The target is a peptidase A2 domain-containing protein from a Chloroflexota bacterium.

Target sequence: MAIVGYYKDDAPPAPYVYGEVYLPDLRLHGDIEFLVDTGADATSLMPDDMALIGVDISRIGRRYQKVDGVGGEARYKRTKAVLRFQDHDAFGHFQEFEIDIHLMAGREGQQLPSLLGRDILNECECTLDGVREGVALRRLTAGG

Starting minibinder sequence: MELEEVIVFYDAQKNELWIALRAKGSEKWSAMKVKLNDDGSFEVAEEDEEKLEAVIEYLRRNA

Predicted starting complex, target first:
């Protein structure tokens, strides 16, 4: 069973997966295109994607948490999320992850992609084939 | 399974129900989706059939 992604024409080309995101505590949902990012500790939604699905980060409690990353300090809030990705090996089936997703503070309009981080990637054998522009994430901890 | 909480989202653009669900005794959320067809029928993934049964039972109890 495999989550299948694709490369986009970023400069340089970059690997993405498309997923369904459910945010039960916020009563919101949406489809999100995630950049596959082995450098990210956690899966995150960026401001433009939050705006698209209706997340108003200012209304999610008053405390930000901080993380140091490439390019400096970032601030975020956490919320429960269920992420579902289509299983390429089993048509009509999904691979489901329940996580605490990071809602990243920042300005809209910067077109930063949401990130699929190691909280999910560490459960997978990951293939990022820049020559064939292929992306496959094979969950190794799935039951059975 | 018996559910503690169910949240139903209707997506009018896709004509789908997006459902978040959490079983009694669990802090973990799960999800499913129901595609609604124009003829009044619906489709759900095979792996979501058990979840759908649980959601229907939850809604009947809490109607």
């Amino acid at each position: 069973m495999a989550i299948v992604g694709y490369y986009k024409d970023d400069a340089p080309p970059a690997p993405y997966v498309y997923g369904e995101v459910y945010l039960p505590d916020l009563r919101l949902h949406g489809d999100i295109e995630f950049l596959v990012d082995t450098g990210a500790d956690a899966t995150s939604l960026m401001p433009d994607d939050m705006a698209l699905i209706g997340v108003d980060i200012s209304r999610i409690g008053r405390r930000y948490q901080k993380v140091d990353g490439v390019g400096g300090e970032a601030r975020y809030k956490r919320t429960k999320a269920v992420l579902r990705f289509q299983d390429h090996d089993a048509f009509g089936h999904f691979q489901e992850f329940e996580i605490d997703i990071h809602l990243m503070a920042g300005r809209e309009g910067q077109q930063l992609p949401s990130l699929l981080g190691r909280d999910i990637l560490n459960e997978c054998e990951c293939t990022l084939d820049g020559v064939r522009e292929g992306v496959a994430l094979r969950r190794l901890t799935a039951g059975g | 399974m018996e559910l503690e909480e169910v949240i139903v989202f209707y997506d009018a653009q896709k004509n789908e129900l997006w459902i978040a669900l959490r079983a009694k005794g669990s802090e973990k959320w799960s999800a499913m989706k129901v595609k609604l067809n124009d003829d009044g029928s619906f489709e759900v993934a095979e792996e979501d059939e058990e979840k759908l049964e649980a959601v229907i039972e939850y809604l009947r109890r809490n109607a």

All structures and effects described here come from a structure prediction model, and real binding may differ.

Q: What does W29E, in a loop of the binder, do to the starting design?

A: The predicted effect is strongly negative. The binder's W29 rests against the target's P24, and with glutamate in its place the model cannot position the binder reliably. A broad aromatic ring is a good partner for proline, so the likely cost is trading a nonpolar contact for a smaller, charged side chain that prefers water.

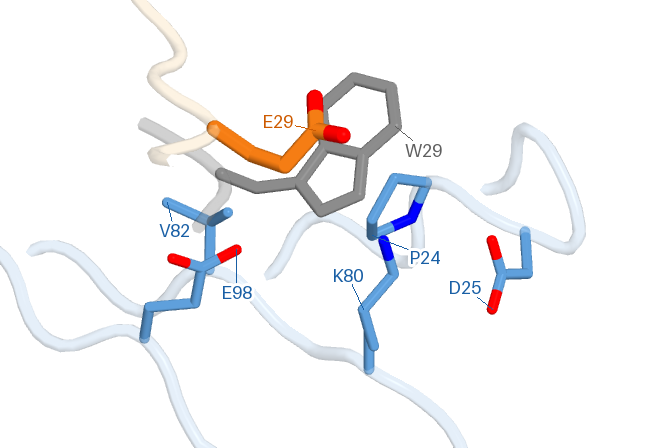
W29E is shown near the target's P24, K80 and V82, with the old side chain in gray, the new one in orange and target residues in blue. Dashes in these pictures mark polar contacts in a single prediction; the description keeps to bonds found in a majority of the models.

Q: How does M32F, in the binder's third strand, compare with the starting design?

A: It underperforms badly in silico, leaving no dependable bound arrangement. The binder's M32 hydrogen bonds to the target's Y22 through its backbone, which phenylalanine could also do. That contact does not explain the result, though a rigid ring may fit poorly where the flexible methionine sat.

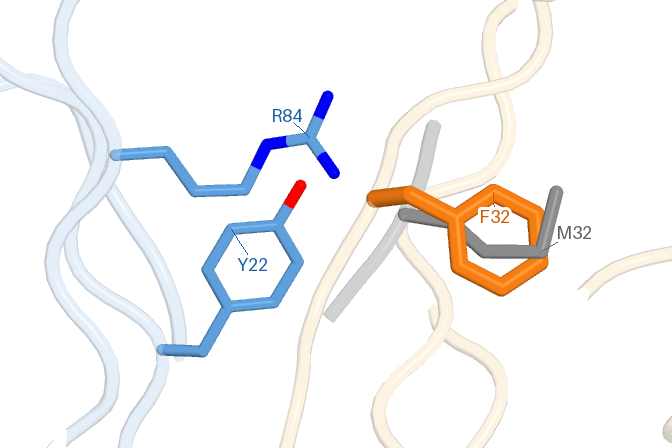
M32F is overlaid on the earlier design's pose, beside the target's Y22 and R84.

Q: What happens with E46I, in the binder's helix?

A: Predicted affinity decreases sharply. The binder's E46 only grazes the target's H93, yet the isoleucine variant has no convincing docked position. So faint a contact is little help in explaining this. One possibility is that isoleucine, which branches close to the backbone, disturbs the start of the helix.

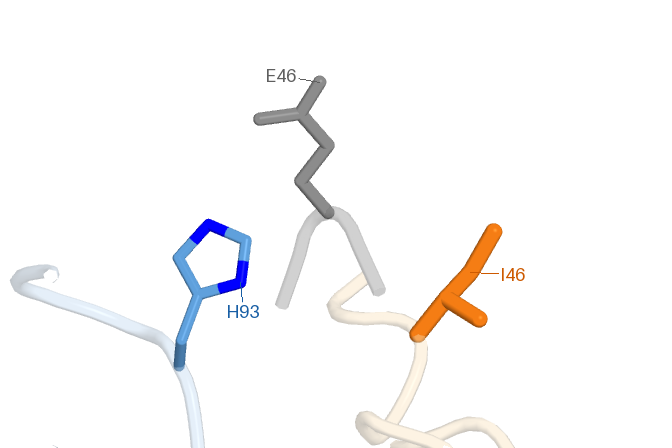
E46I is laid onto the earlier design's pose, next to the target's H93.

Q: What if the helix takes D48E and K51E together?

A: The pair is predicted to be highly deleterious. In the starting design, the binder's D48 forms a salt bridge with the target's R84, while its K51 forms one with the target's E96 despite lying near the positive R84. The variant's placement is uncertain. K51E could turn attraction to E96 into repulsion, and D48E lengthens a side chain that already reaches its partner, but this trial cannot separate their effects.

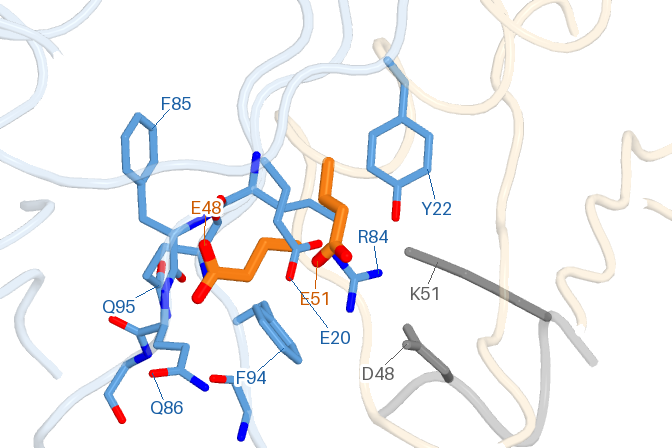
D48E and K51E are superimposed on the earlier design's pose, with target residues including Y22, R84, H93 and F94.

Q: How does the binder fare with D48N alone?

A: This substitution is predicted to impair binding severely, and the model no longer settles on a complex. Asparagine is about the size of aspartate and can still hydrogen bond, but it has no charge to pair with the target's R84. That suggests the salt bridge itself matters at binder position 48.

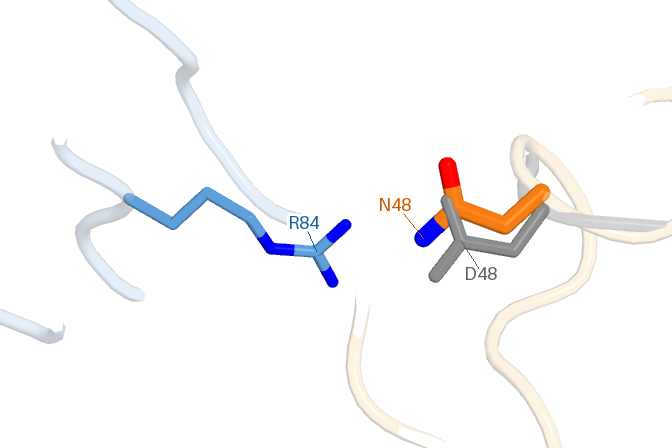
D48N is placed on the earlier design's pose, alongside the target's R84.

Q: What is the effect of I7Q, in the binder's first strand?

A: Predicted affinity increases, and this variant becomes the running best. The binder's I7 lies against the target's P24 and R27. Glutamine keeps both contacts and adds a hydrogen bond to the backbone of P24, which isoleucine's hydrocarbon side chain cannot offer. That gain seems to outweigh the packing lost elsewhere, between the binder's F9 and the target's L28 and between the binder's E47 and the target's F94.

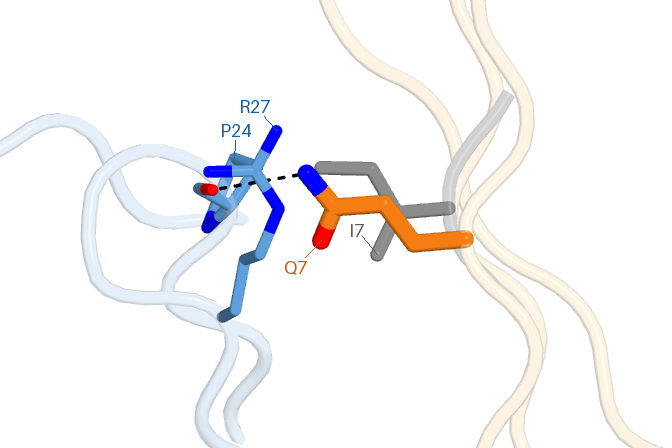
I7Q is shown with the target's P24 and R27.

Q: With Q7 in place, what does E5K do on the same strand?

A: It is predicted to be very deleterious. The binder's E5 makes a salt bridge with the target's R27, and the lysine variant cannot be docked with confidence. Reversing the charge would put two positive groups near each other, a plausible reason for the drop.

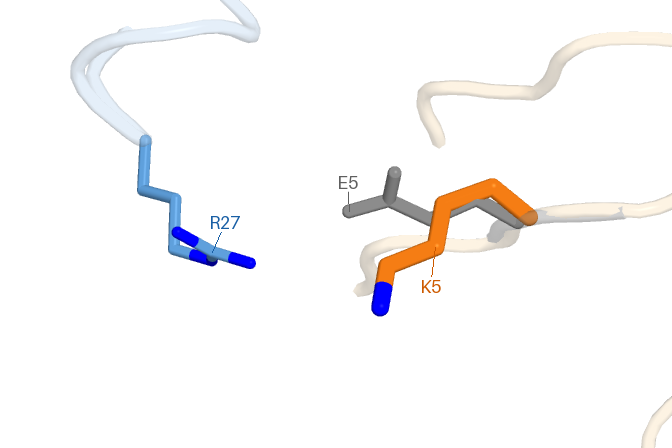
E5K is overlaid on the earlier design's pose, near the target's R27.

Q: How does F9M, further along that strand, compare with the running best?

A: It outperforms the running best in silico and is carried forward. The binder's F9 contacts the target's R27 and H29, whereas methionine reaches L28 as well. Elsewhere, the binder's D11 gains a hydrogen bond to the target's H29, and the binder's A45 and E47 settle against the target's G92 and F94, respectively. A flexible nonpolar chain may follow this stretch of target strand more closely than a flat ring does.

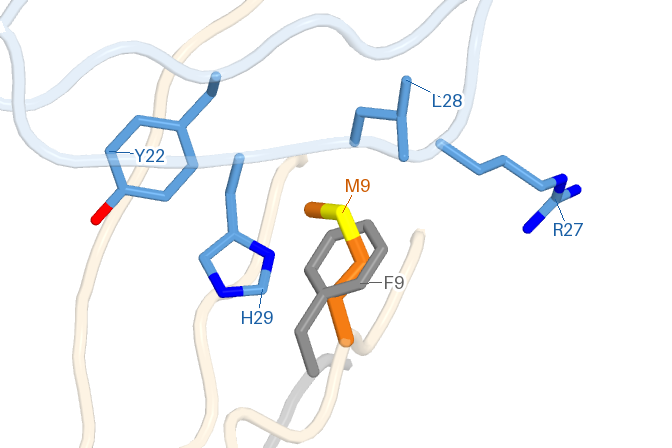
F9M is shown with the target's Y22, R27, L28 and H29.

Q: What follows from K33R, in the binder's third strand?

A: Predicted affinity decreases steeply. The binder's K33 lies against the target's E20 and forms a salt bridge with it. Arginine keeps both interactions and adds a salt bridge to the target's D31, so the contacts do not account for the loss. An extra ion pair in a model is no guarantee of a better design.

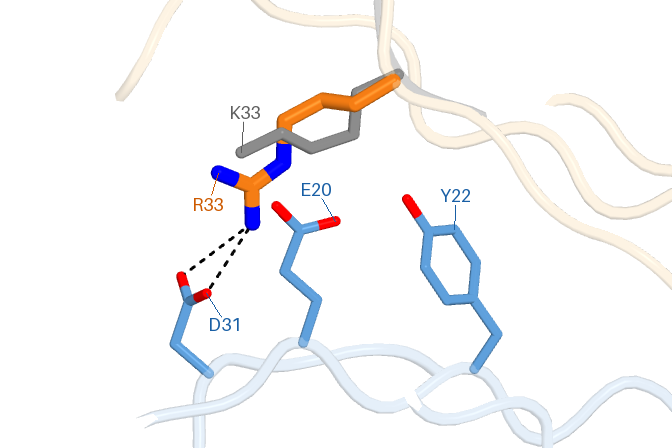
K33R is shown with the target's E20, Y22 and D31.

Q: What does W18F do in the binder's second strand?

A: The predicted effect is heavily negative, with no trustworthy pose for the complex. The binder's W18 spreads across the target's E20, Y22, H29, G30 and D31. Phenylalanine is aromatic too, but its smaller ring probably cannot cover the same patch. Glycine has no side chain, so the surface at G30 leaves room that a large ring can fill.

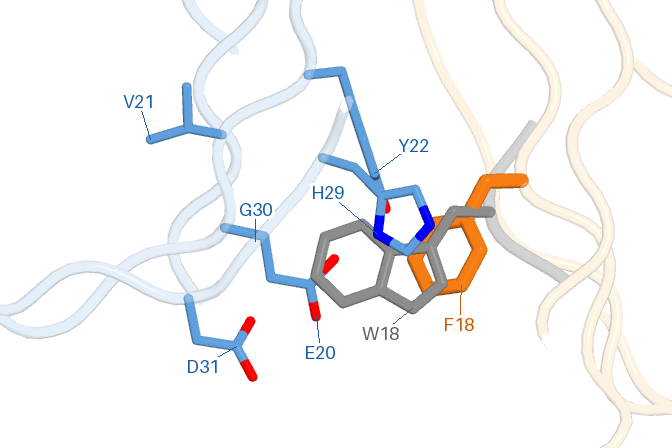
W18F is shown among target residues including E20, Y22, H29, G30 and D31.

Q: How does K51M, in the binder's helix, turn out?

A: It is predicted to impair binding greatly, and the binder's position becomes uncertain. Methionine keeps much of lysine's length without its charge, which would remove both the repulsion from the target's R84 and the salt bridge to its E96. The salt bridge appears to be worth more, in keeping with the earlier trial that included K51E.

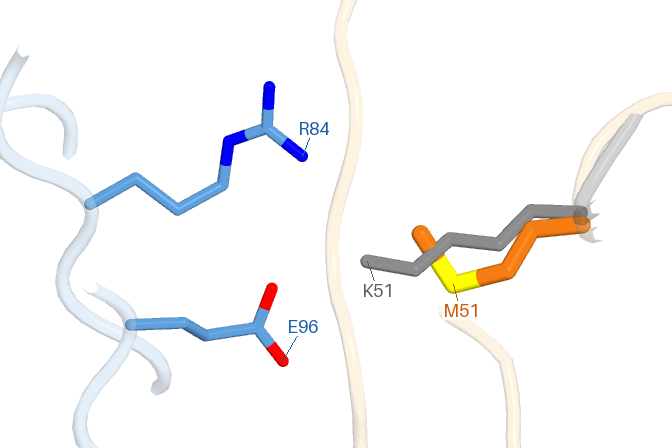
K51M is laid onto the earlier design's pose, with the target's R84 and E96.

Q: What comes of combining Q7S and A20I, in the binder's first and second strands?

A: Together they underperform the running best by a wide margin in silico, giving no credible bound structure. The binder's Q7 contacts the target's P24 and R27 and hydrogen bonds to the P24 backbone, while the binder's A20 only brushes Y22 and P24. Serine may be too short to replace glutamine, or isoleucine may crowd the space alanine occupied. Either substitution, or both, could be responsible.

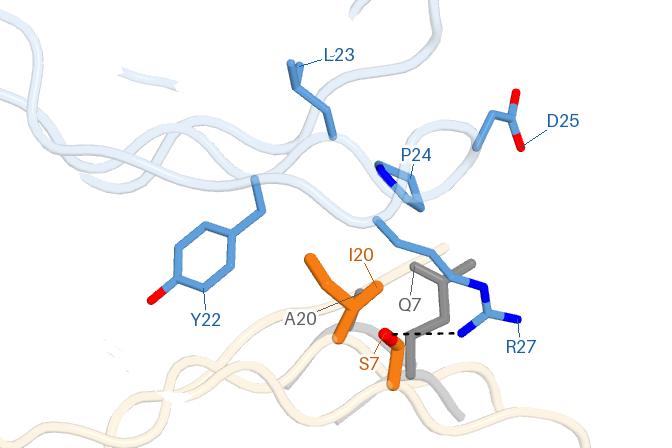
Q7S and A20I are shown near target residues including Y22, P24 and R27.

Q: What about Q7E at that first-strand position?

A: This substitution is predicted to be beneficial, and it joins M9 in the running best. Glutamate gives up glutamine's hydrogen bond to the target's P24 backbone, but still lies against P24 and R27 and now forms a salt bridge with R27. With nearly the same shape, the added charge is the likeliest source of the gain. The binder also picks up packing from A20 to the target's P24 and from W29 to its K80, plus a hydrogen bond from the A31 backbone to its E96.

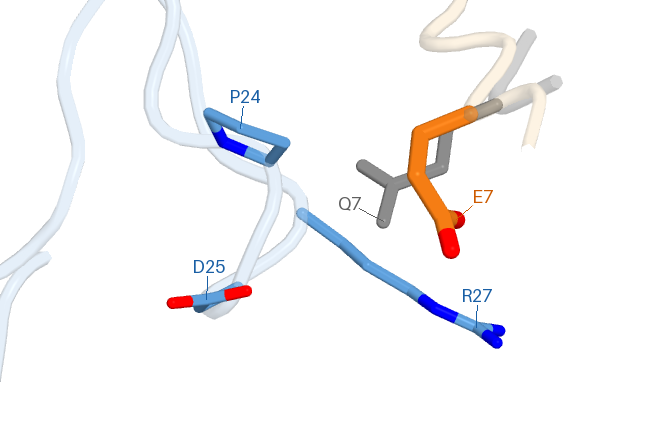
Q7E is shown with the target's P24, D25 and R27.

Q: What happens when M32L, in the third strand, is paired with E47S, in the helix?

A: The pair is predicted to improve binding, and both substitutions enter the running best. The binder's L32 keeps methionine's backbone hydrogen bond to the target's Y22. The binder's E47 hydrogen bonded to the target's H93 and the F94 backbone, but sat close to the similarly charged E96. Serine gives up those bonds and escapes that repulsion while still resting on H93.

The binder's S47 now hydrogen bonds to the backbone of the target's G92 through both side chain and backbone, and the binder's E46 gains a backbone bond to G92 as well. A small residue may let the helix approach this loop more closely, although neither substitution is tested alone, so the credit cannot be assigned.

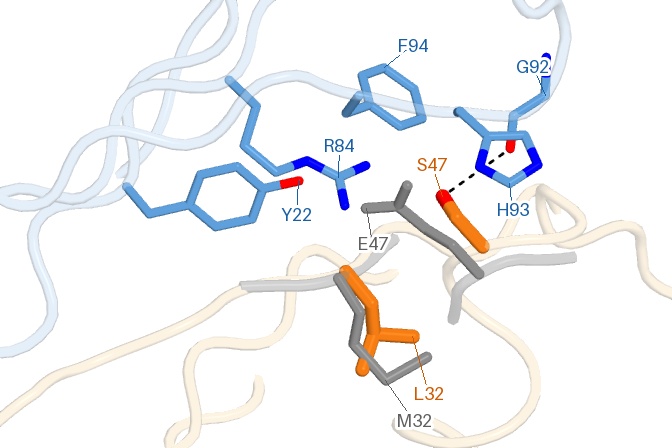
M32L and E47S are shown with the target's Y22, R84, G92, H93 and F94.

Q: How does I19G, in the binder's second strand, affect the design?

A: The predicted effect is large and negative. Isoleucine and glycine alike make only glancing contact with the target's Y22, though in the variant the binder's D48 ends up near the target's E96, another negative charge. The main cause may lie within the binder, since glycine removes nonpolar bulk and loosens the strand that carries W18.

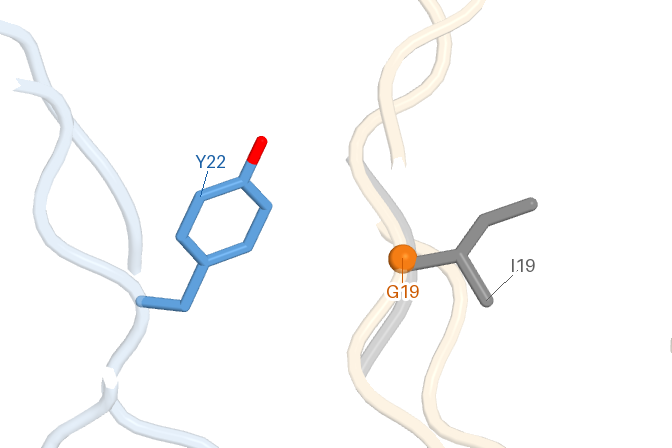
I19G is shown beside the target's Y22.

Q: What does S30K do in the binder's third strand?

A: It is predicted to be roughly neutral, so the running best keeps serine. The binder's S30 hydrogen bonds to the target's E96, while lysine merely skims V82 and E96 and forms no salt bridge. The hydrogen bond may be dispensable, or a loose attraction between opposite charges may make up for it.

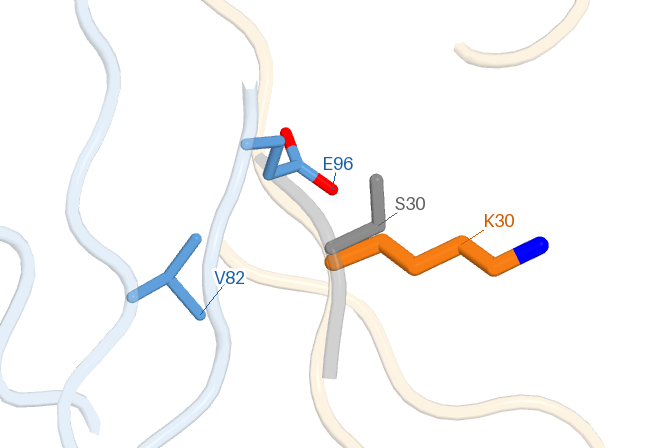
S30K is shown with the target's V82 and E96.

Q: And how does K33Q fare on the same strand?

A: Predicted affinity decreases, though less than with K33R. Glutamine loses the lysine's salt bridge and packing with the target's E20, and only lightly touches E20, Y22 and R84. Charge probably helps at binder position 33, but the arginine result shows that charge alone is not enough.

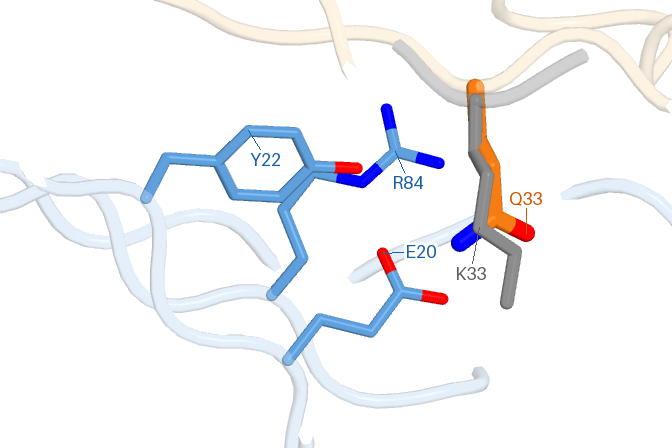
K33Q is shown with the target's E20, Y22 and R84.

The best design overall carries I7E, F9M, M32L and E47S. It far outperforms the starting design in silico, and its interface is modelled with confidence.

Final sequence: MELEEVEVMYDAQKNELWIALRAKGSEKWSALKVKLNDDGSFEVAESDEEKLEAVIEYLRRNA

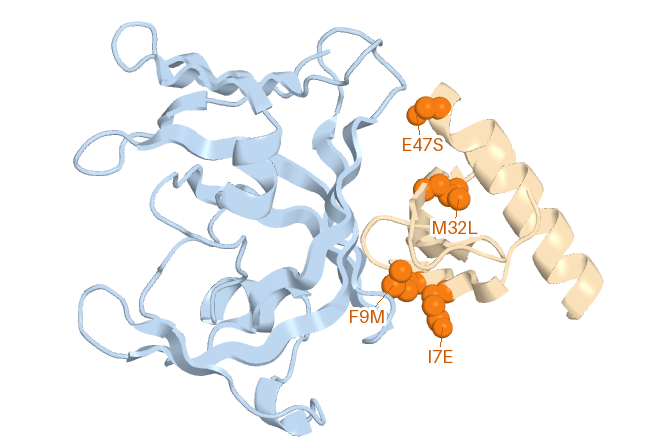
The whole final complex is shown with the target in pale blue, the binder in pale orange and the side chains that differ from the start as orange spheres.

The predictions favor a binder that covers the target's strands with well-fitted nonpolar groups. That means tryptophan at binder position 18 over the patch around Y22 and G30, tryptophan at 29 against P24, and methionine at 9 along R27, L28 and H29. The binder's A31 packs against the target's Y22 and V82, while the backbone of positions 31 and 32 supplies hydrogen bonds.

Around these contacts, the predictions favor matched charges: glutamate at binder position 7 for the target's R27, lysine at 33 for E20, aspartate at 48 for R84 and lysine at 51 for E96. Near the target's G92 and H93, the preferred design has a small serine at 47, tested only alongside leucine at 32. Position 30 accepts either serine or lysine.

The predictions argue against shrinking or replacing the two tryptophans, removing the charges at 33, 48 or 51, and putting lysine at 5 near the target's R27. They also disfavor arginine at 33, phenylalanine at 32, isoleucine at 46 and glycine at 19, a reminder that even a side chain with little direct contact can matter greatly to predicted binding.